Side-chain swaps in a nanobody designed against HypA

The target is the hydrogenase maturation factor HypA from Cyanophyceae: MAELWLMQNLLETAVNRARQLGAHHIHEIKIQIGAASDVTPESLAQAFEVVKNGTIAQDAHLHSEYLPIVCYCATCNVEFQPIDPLYQCPECHQPYCEIRQGQELELNDLEIS

The starting nanobody, numbered sequentially along its chain rather than by an antibody scheme, is: QVQLQESGGGLVQAGGSLRLSCAASRSRGVILSTNWYRQPPGMQRELVATINFNGITNYADSVKGRFTISRDRARNTVYLQMNSLKPEDTGVYYCNAVIYYAREGEELDYWGQGTQVTVSS

In silico complex, binder last:
Amino acid sequence: MAELWLMQNLLETAVNRARQLGAHHIHEIKIQIGAASDVTPESLAQAFEVVKNGTIAQDAHLHSEYLPIVCYCATCNVEFQPIDPLYQCPECHQPYCEIRQGQELELNDLEIS
Amino acid sequence: QVQLQESGGGLVQAGGSLRLSCAASRSRGVILSTNWYRQPPGMQRELVATINFNGITNYADSVKGRFTISRDRARNTVYLQMNSLKPEDTGVYYCNAVIYYAREGEELDYWGQGTQVTVSS
Repeated sequence: MAELWLMQNLLETAVNRARQLGAHHIHEIKIQIGAASDVTPESLAQAFEVVKNGTIAQDAHLHSEYLPIVCYCATCNVEFQPIDPLYQCPECHQPYCEIRQGQELELNDLEIS
Repeated sequence: QVQLQESGGGLVQAGGSLRLSCAASRSRGVILSTNWYRQPPGMQRELVATINFNGITNYADSVKGRFTISRDRARNTVYLQMNSLKPEDTGVYYCNAVIYYAREGEELDYWGQGTQVTVSS
């Protein structure tokens, strides 16, 4: 359910940007999905097929790029990509390190005409 | 598990300006909206301003044209610029974030502890 709302908002942004550029059709929408969002490309693709109808994107393809989680350990002053669900520092093993990348859910690019 | 930290409150004379900050810890999930509420003395908490996931903003009628909500994604911080302050703007200002957890299929509200704004005449 919320994926429909999320995809509607991404599409609204895309449509508004396309109209500002004078476009009448969107052919491709490229989005970035951060791994920490827990939103999957499949769930957004399913939502897109519902929300695109009746818009200038109704024949468009959705392309999703997945971005990894990047964490930071302030104690060790290191950035790392966690391999565990606790986001442990690879040096001191302290859990719940700060997330610095991976919450993205944003419009990246459009192909229009 | 999101922690919200408000700052920037204080005492200011009518007509003055303040800028509130709400710094959020990063966590999993999607921030659907970040909101500023205020609680005037002896009154209920009321919504002041909202910034949604896609950057669309909304304001209570009482603050339109005087307050501006904005977001710095790099610092994971939301600001409330308050201009032309009036005594009726006095209250405790709270930051609220609504976060969607796709795995659990639920939305949860998180609240900061509040920051006092006092506008003297």

All structures and binding effects described here come from computation, not measurement.

The first variant carries R28G in CDR1, and predicted binding suffers badly. Arg28 of the binder lies against the target's Ala36 and forms a salt bridge with its Asp38. With glycine there, the complex cannot be modelled with confidence. The swap removes the charge and loosens the backbone, and either could matter. The starting design remains the parent sequence.

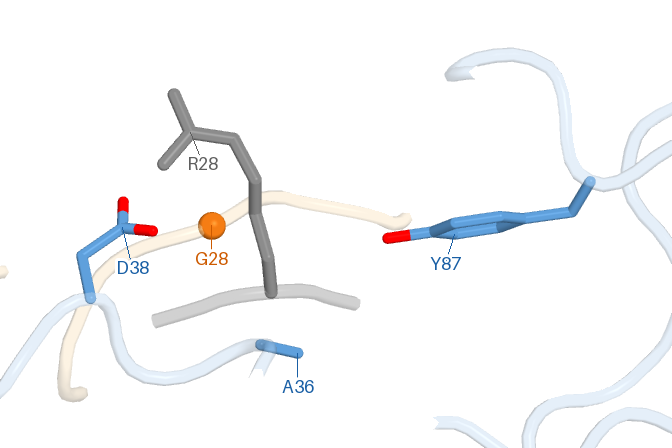
R28G near target Ala36, Asp38 and Tyr87, with the old side chain in gray, the new in orange and the target's residues in blue. Only one of the repeated predictions is pictured each time, with dashes for its possible hydrogen bonds; the text follows the consensus of the predictions, so the two can differ.

According to the prediction, the Y100P variant binds far worse than the parent sequence. Tyr100, in CDR3, rests against Ala2, Glu3 and Leu6 in the target's N-terminal helix and hydrogen bonds to Glu3. Proline has neither the reach nor the hydroxyl for this, and no reliable binding mode emerges. Tyr100 stays.

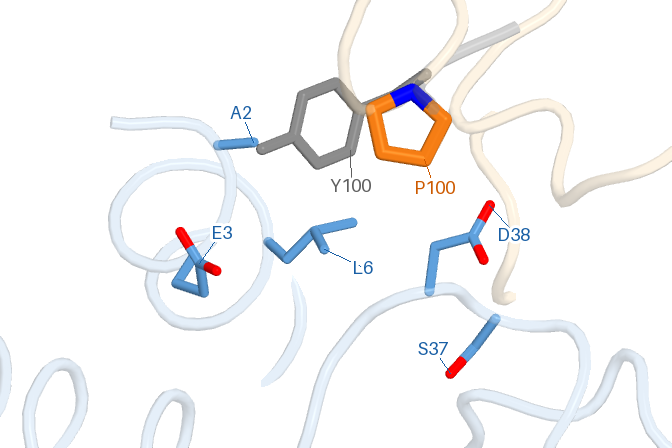
Y100P beside target Ala2, Glu3 and Leu6.

With R28W and G29N together in CDR1, affinity will probably fall sharply. Tryptophan cannot replace Arg28's salt bridge to target Asp38, and asparagine may strain the loop where Gly29 makes a backbone-to-backbone hydrogen bond with target Ala36. The variant's placement is uncertain and the two effects cannot be separated, so both swaps are dropped.

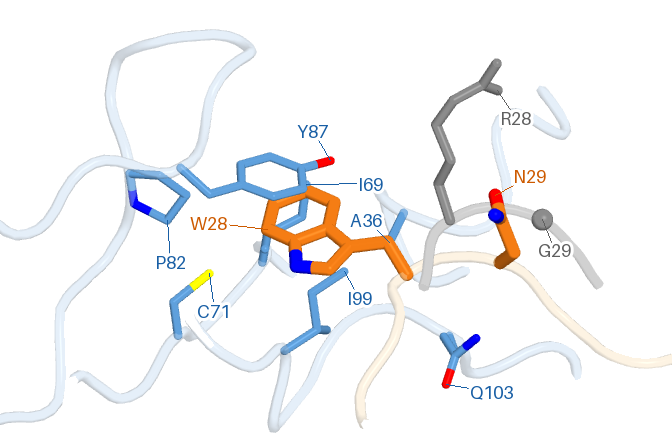
R28W and G29N laid onto the earlier design's pose, near target Ala36, Tyr87 and Ile99.

The call for R26Y, also in CDR1, is that predicted binding is up. Arg26 touches the target's Ile99, Arg100 and Gln103, with a hydrogen bond to Gln103. Tyr26 leans on Gln103 alone and hydrogen bonds to it through the backbone, while the binder's Ser27 gains a contact and a backbone hydrogen bond with target Tyr87. The loop may sit better this way, and removing a positive charge from beside target Arg100 could also help. This variant becomes the parent sequence.

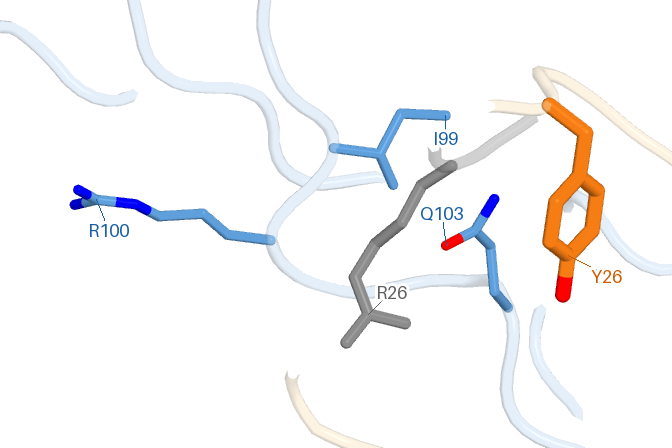
R26Y with target Ile99, Arg100 and Gln103.

The F53L variant should bind much less tightly than the parent sequence. Phe53, in CDR2, covers a largely hydrophobic patch formed by the target's helical Trp5, Leu6, Asn9 and Leu10 and by Leu105 on a strand. Leucine is also hydrophobic, yet it yields no dependable complex, so hydrophobicity alone does not seem to be what this position needs. Phe53 is kept.

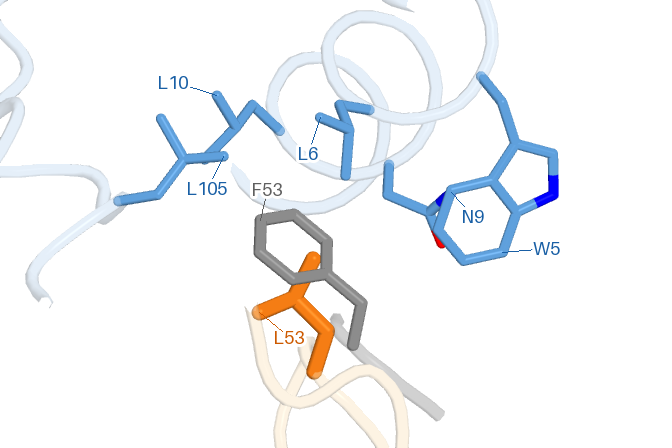
F53L among target Trp5, Leu6, Asn9, Leu10 and Leu105.

Modelled binding after Y100W moves steeply downward. In the parent sequence, Tyr100 meets target Ala2 and Glu3 and hydrogen bonds to the latter. Tryptophan is still aromatic, but it is bulkier and holds its donor group elsewhere, and the binder no longer docks convincingly. Since proline also fares badly, the site probably depends on tyrosine's particular shape and polar tip. The swap is discarded.

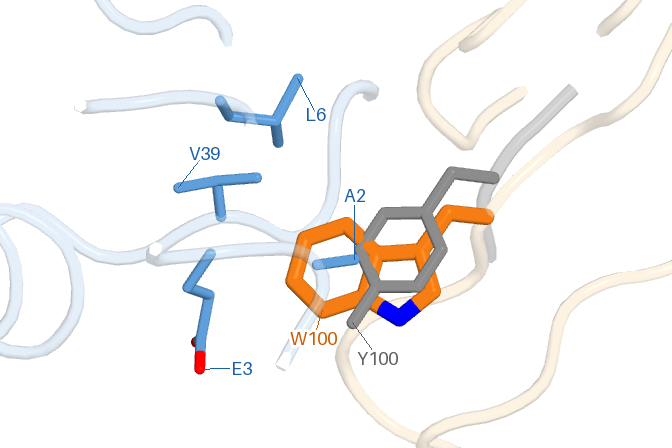
Y100W beside target Ala2, Glu3, Leu6 and Val39.

When N52L in CDR2 is combined with A102P in CDR3, predicted binding improves. Asn52 has no consistent contact with the target, whereas Leu52 settles against its Trp5, a natural partner for an aliphatic side chain. Pro102 touches target Asp38 and Val39 just as alanine did, and may stiffen CDR3 in a useful shape. Neither swap can be credited alone, and both enter the parent sequence.

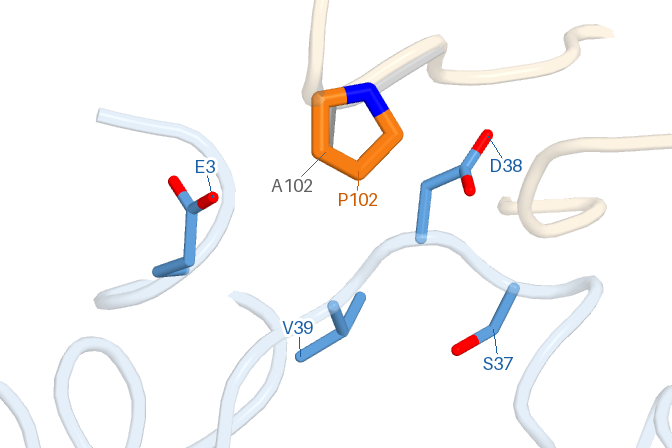
A102P near target Glu3, Ser37, Asp38 and Val39.

The variant with Y26N and S27D is predicted to bind far worse than the parent sequence. Tyr26 and Ser27 hold this stretch of CDR1 against the target's Gln103 and Tyr87, respectively, each with a backbone hydrogen bond. The swaps remove a ring and add a negative charge, and no trustworthy arrangement results. This pair alone cannot show which matters more, and neither is kept.

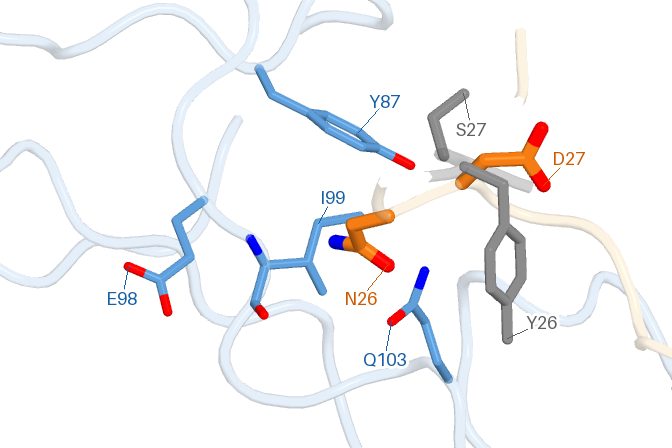
Y26N and S27D laid onto the earlier design's pose, with target Tyr87, Glu98, Ile99 and Gln103.

With F53N, affinity will probably stay about where it is. Of the patch that Phe53 covers, Asn53 reaches only target Leu6. The binder's Asn54 also loses its hydrogen bond to target Asn9, and its Tyr100 loses touch with Leu6. The contacts do not explain why a small polar residue is tolerated where leucine, on an earlier parent sequence, was not, but the ring is evidently not indispensable. With nothing gained, Phe53 stays.

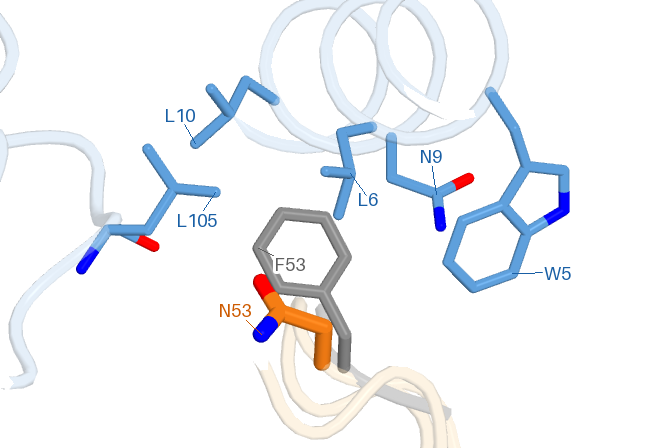
F53N among target Trp5, Leu6, Asn9, Leu10 and Leu105.

For R103E in CDR3, the computed call is that binding is well down. The binder's Arg103 lies against target Asp38 and forms a salt bridge with it, as Arg28 does from CDR1. Glutamate would set one carboxylate beside another, and that repulsion plausibly explains why no convincing complex forms. Arg103 is retained.

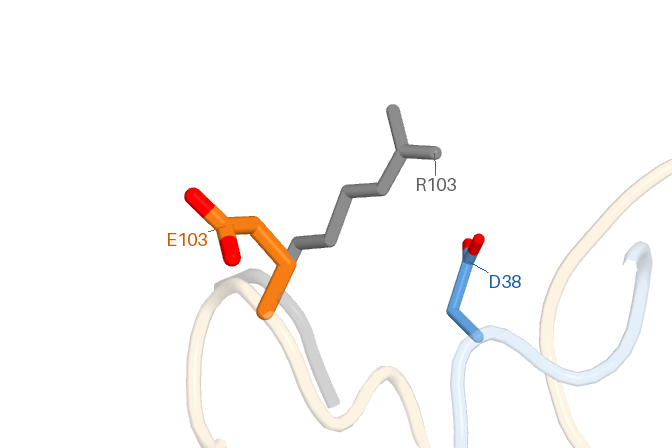
R103E laid onto the earlier design's pose, beside target Asp38.

The variant carrying Y100F and P102S should bind much less tightly than the parent sequence. Phe100 still touches target Ala2 and Glu3 but loses Leu6 and, having no hydroxyl, the hydrogen bond to Glu3. Ser102 makes its own hydrogen bonds to Glu3 and the Asp38 backbone and stays against Asp38, but gives up Val39. The new polar bonds apparently do not repay what is lost, though the cost cannot be divided between the swaps. Both are dropped.

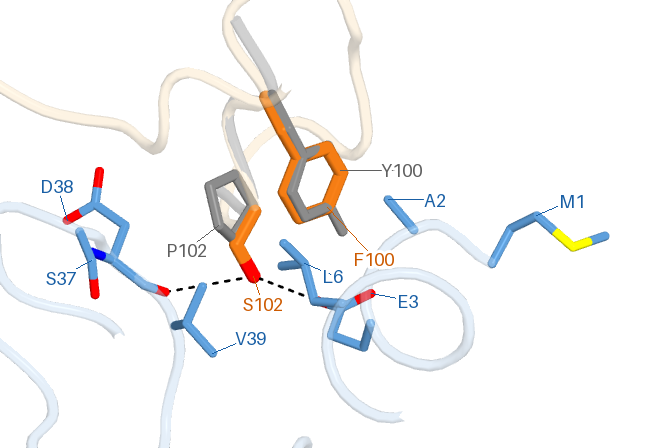
Y100F and P102S with target Ala2, Glu3, Leu6, Asp38 and Val39.

After P102N, modelled binding moves far below that of the parent sequence. Asn102 stays against target Asp38 and hydrogen bonds to its backbone, but leaves Val39. Nearby, the binder's Tyr100 loses its contact with target Leu6, and its Arg103 no longer nestles against Asp38. This suggests that a compact nonpolar residue at 102 helps seat the surrounding loop, which is worth more than an extra hydrogen bond. Pro102 remains.

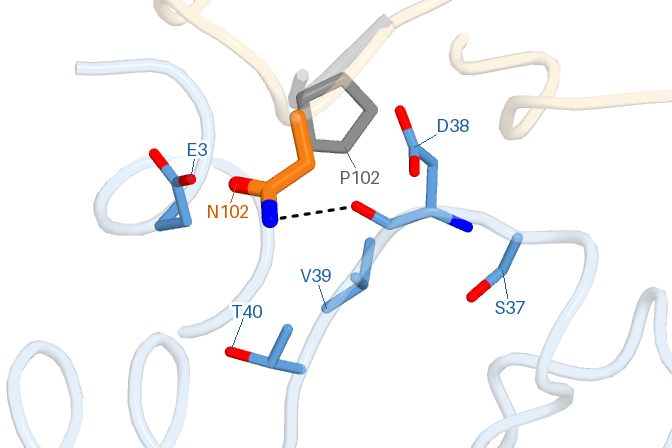
P102N near target Glu3, Asp38 and Val39.

With G29A and F53L together, predicted binding suffers heavily. Alanine adds a methyl group where the Gly29 backbone bonds to target Ala36, leucine replaces the ring over the Trp5 and Leu6 patch, and the binder's position becomes uncertain. F53L alone was similarly damaging on an earlier parent sequence, so this says little about Ala29. Neither swap is carried forward.

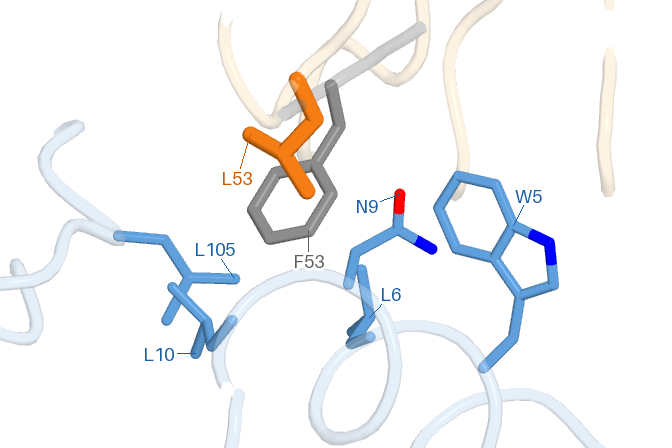
F53L with target Trp5, Leu6, Asn9, Leu10 and Leu105.

According to the prediction, the L32Y variant binds far worse than the parent sequence. Leu32, in CDR1, now touches both Trp5 and Leu6 on the target helix, while Tyr32 keeps only Trp5. The longer, flat side chain with its polar tip probably fits this nonpolar spot less well than a branched aliphatic one. Leu32 stays.

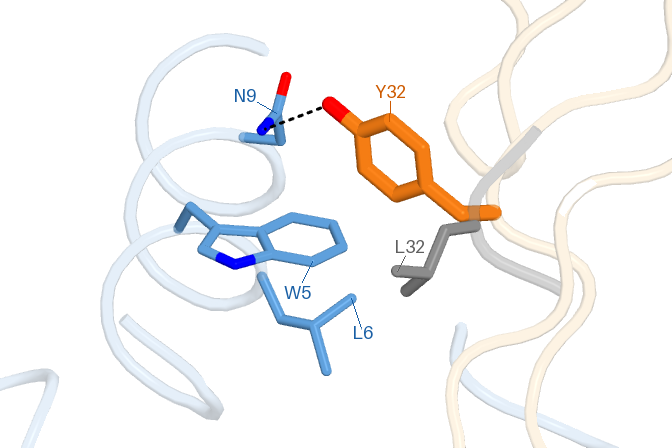
L32Y beside target Trp5, Leu6 and Asn9.

With Y26N alone, affinity is expected to stay roughly level. Asn26 touches target Ile99 instead of Gln103, and the binder's Ser27 lets go of target Tyr87. In exchange, its Arg28 gains a hydrogen bond to the backbone of target Ala35, and its Asn54 switches its hydrogen bond from target Asn9 to Thr13. Position 26 therefore seems not to require a ring, and the earlier loss with Y26N and S27D points to Asp27, alone or in that combination. The parent sequence keeps Tyr26.

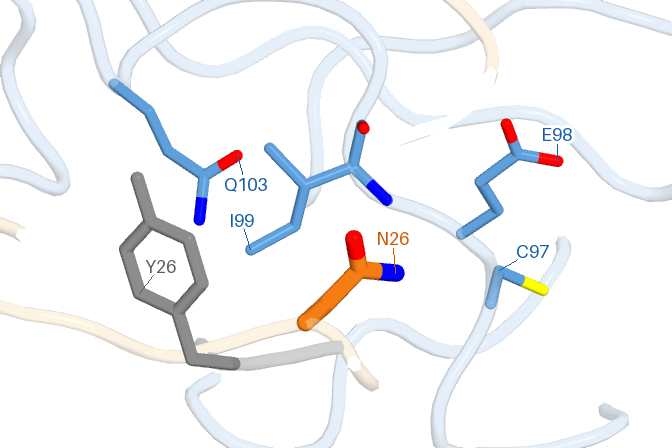
Y26N near target Glu98, Ile99 and Gln103.

The call for Y26R with P102L is that predicted binding is sharply down. Tyr26, next to target Gln103, reverts to the less favored starting arginine, while leucine brings more bulk and less backbone restraint to proline's place against target Asp38 and Val39. No reliable complex emerges. The starting design docks with Arg26, which casts some suspicion on Leu102, but that swap is not isolated. Both are set aside.

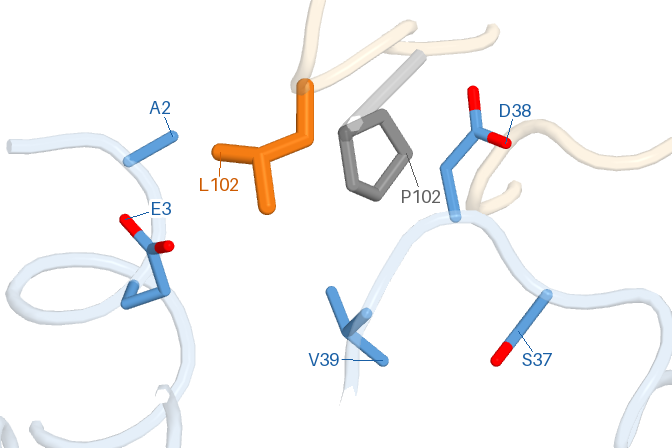
P102L near target Glu3, Ser37, Asp38 and Val39.

The variant with V30W in CDR1 and N54E in CDR2 should bind far less tightly than the parent sequence. Val30 sits against target Ser37 and Leu105, where tryptophan may be too large. Asn54 touches and hydrogen bonds to target Asn9, and glutamate is longer, charged and unable to donate a side-chain hydrogen bond. The binder cannot be placed with confidence and either swap could be responsible, so neither is kept.

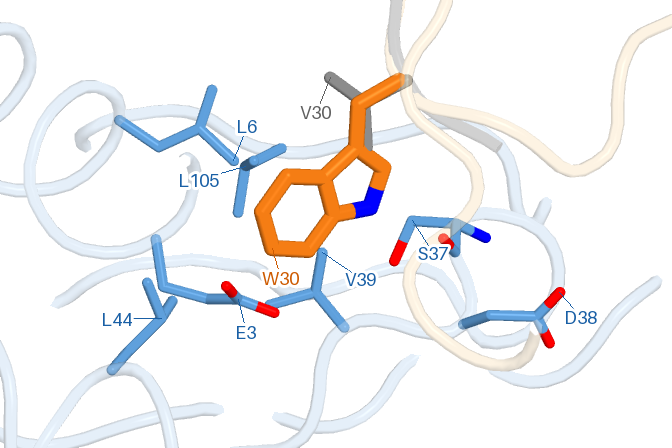
V30W laid onto the earlier design's pose, among target Leu6, Ser37, Val39 and Leu105.

Modelled binding after E107I, in CDR3, moves upward. Glu107 only grazes target Ala2, and Ile107 has no persistent target contact, although over in CDR2 Asn54 gains a hydrogen bond to target Thr13. The local contacts do not explain the gain. Removing a negative charge may help near a surface that carries Glu3 and Asp38, but that is conjecture. This variant becomes the parent sequence.

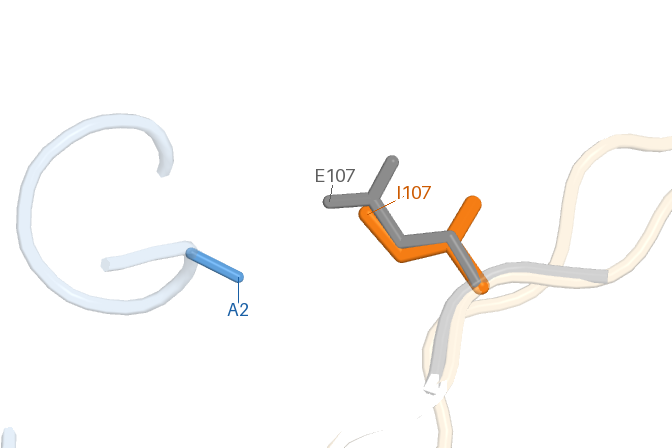
E107I with target Ala2.

With L52Q, predicted binding suffers severely. Leu52 rests against target Trp5, and with a polar amide in its place no dependable binding mode is found. Since asparagine here made no lasting contact either, the indole seems to prefer a nonpolar neighbor. Leu52 stays.

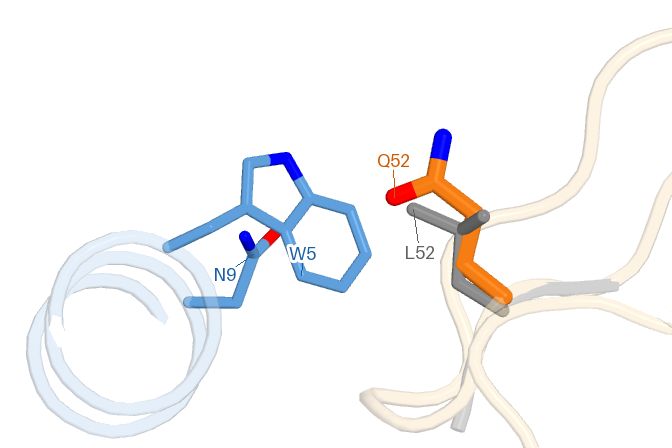
L52Q laid onto the earlier design's pose, with target Trp5 and Asn9.

The best design overall carries R26Y, N52L, A102P and E107I. It has a confidently modelled interface and is predicted to bind far better than the starting nanobody. Its sequence is: QVQLQESGGGLVQAGGSLRLSCAASYSRGVILSTNWYRQPPGMQRELVATILFNGITNYADSVKGRFTISRDRARNTVYLQMNSLKPEDTGVYYCNAVIYYPREGEILDYWGQGTQVTVSS

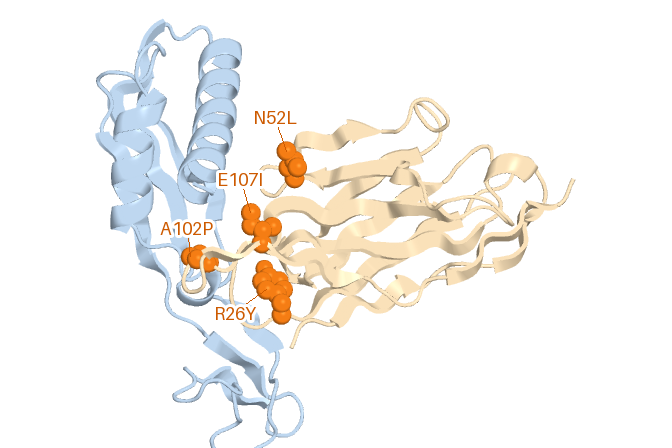
The whole final complex, with the target in pale blue, the binder in pale orange and the side chains that differ from the start as orange spheres.

The predictions favor a binder that covers the target's N-terminal helix with well-fitted nonpolar side chains and meets its Asp38 with positive charge. On the helix, that means Leu32 and Leu52 against target Trp5, and Tyr100 hydrogen bonding to target Glu3. Phe53 spans the patch from Trp5 to Leu105, although asparagine does about as well and leucine does not. Around target Asp38, the binder's Arg28 and Arg103 supply the salt bridges, and a compact nonpolar residue at 102, proline in the best design, reaches target Val39.

At the edges, the modelled interface favors an uncharged residue at 26, tyrosine or asparagine, and isoleucine over glutamate at 107. The binder's Ser27 and Gly29 make backbone bonds to target Tyr87 and Ala36, its Val30 meets target Ser37 and Leu105, and its Asn54 bonds to target Thr13 and the Asn9 backbone, though none of these was swapped alone. Framework Arg73 and Asn76, never varied, reach target Glu106 and Gln103. The predictions argue against removing or reversing the charges facing Asp38, replacing Tyr100 even with another aromatic, putting polar residues at 52 or 102, enlarging Leu32 to tyrosine and, less certainly, placing an acid at 27.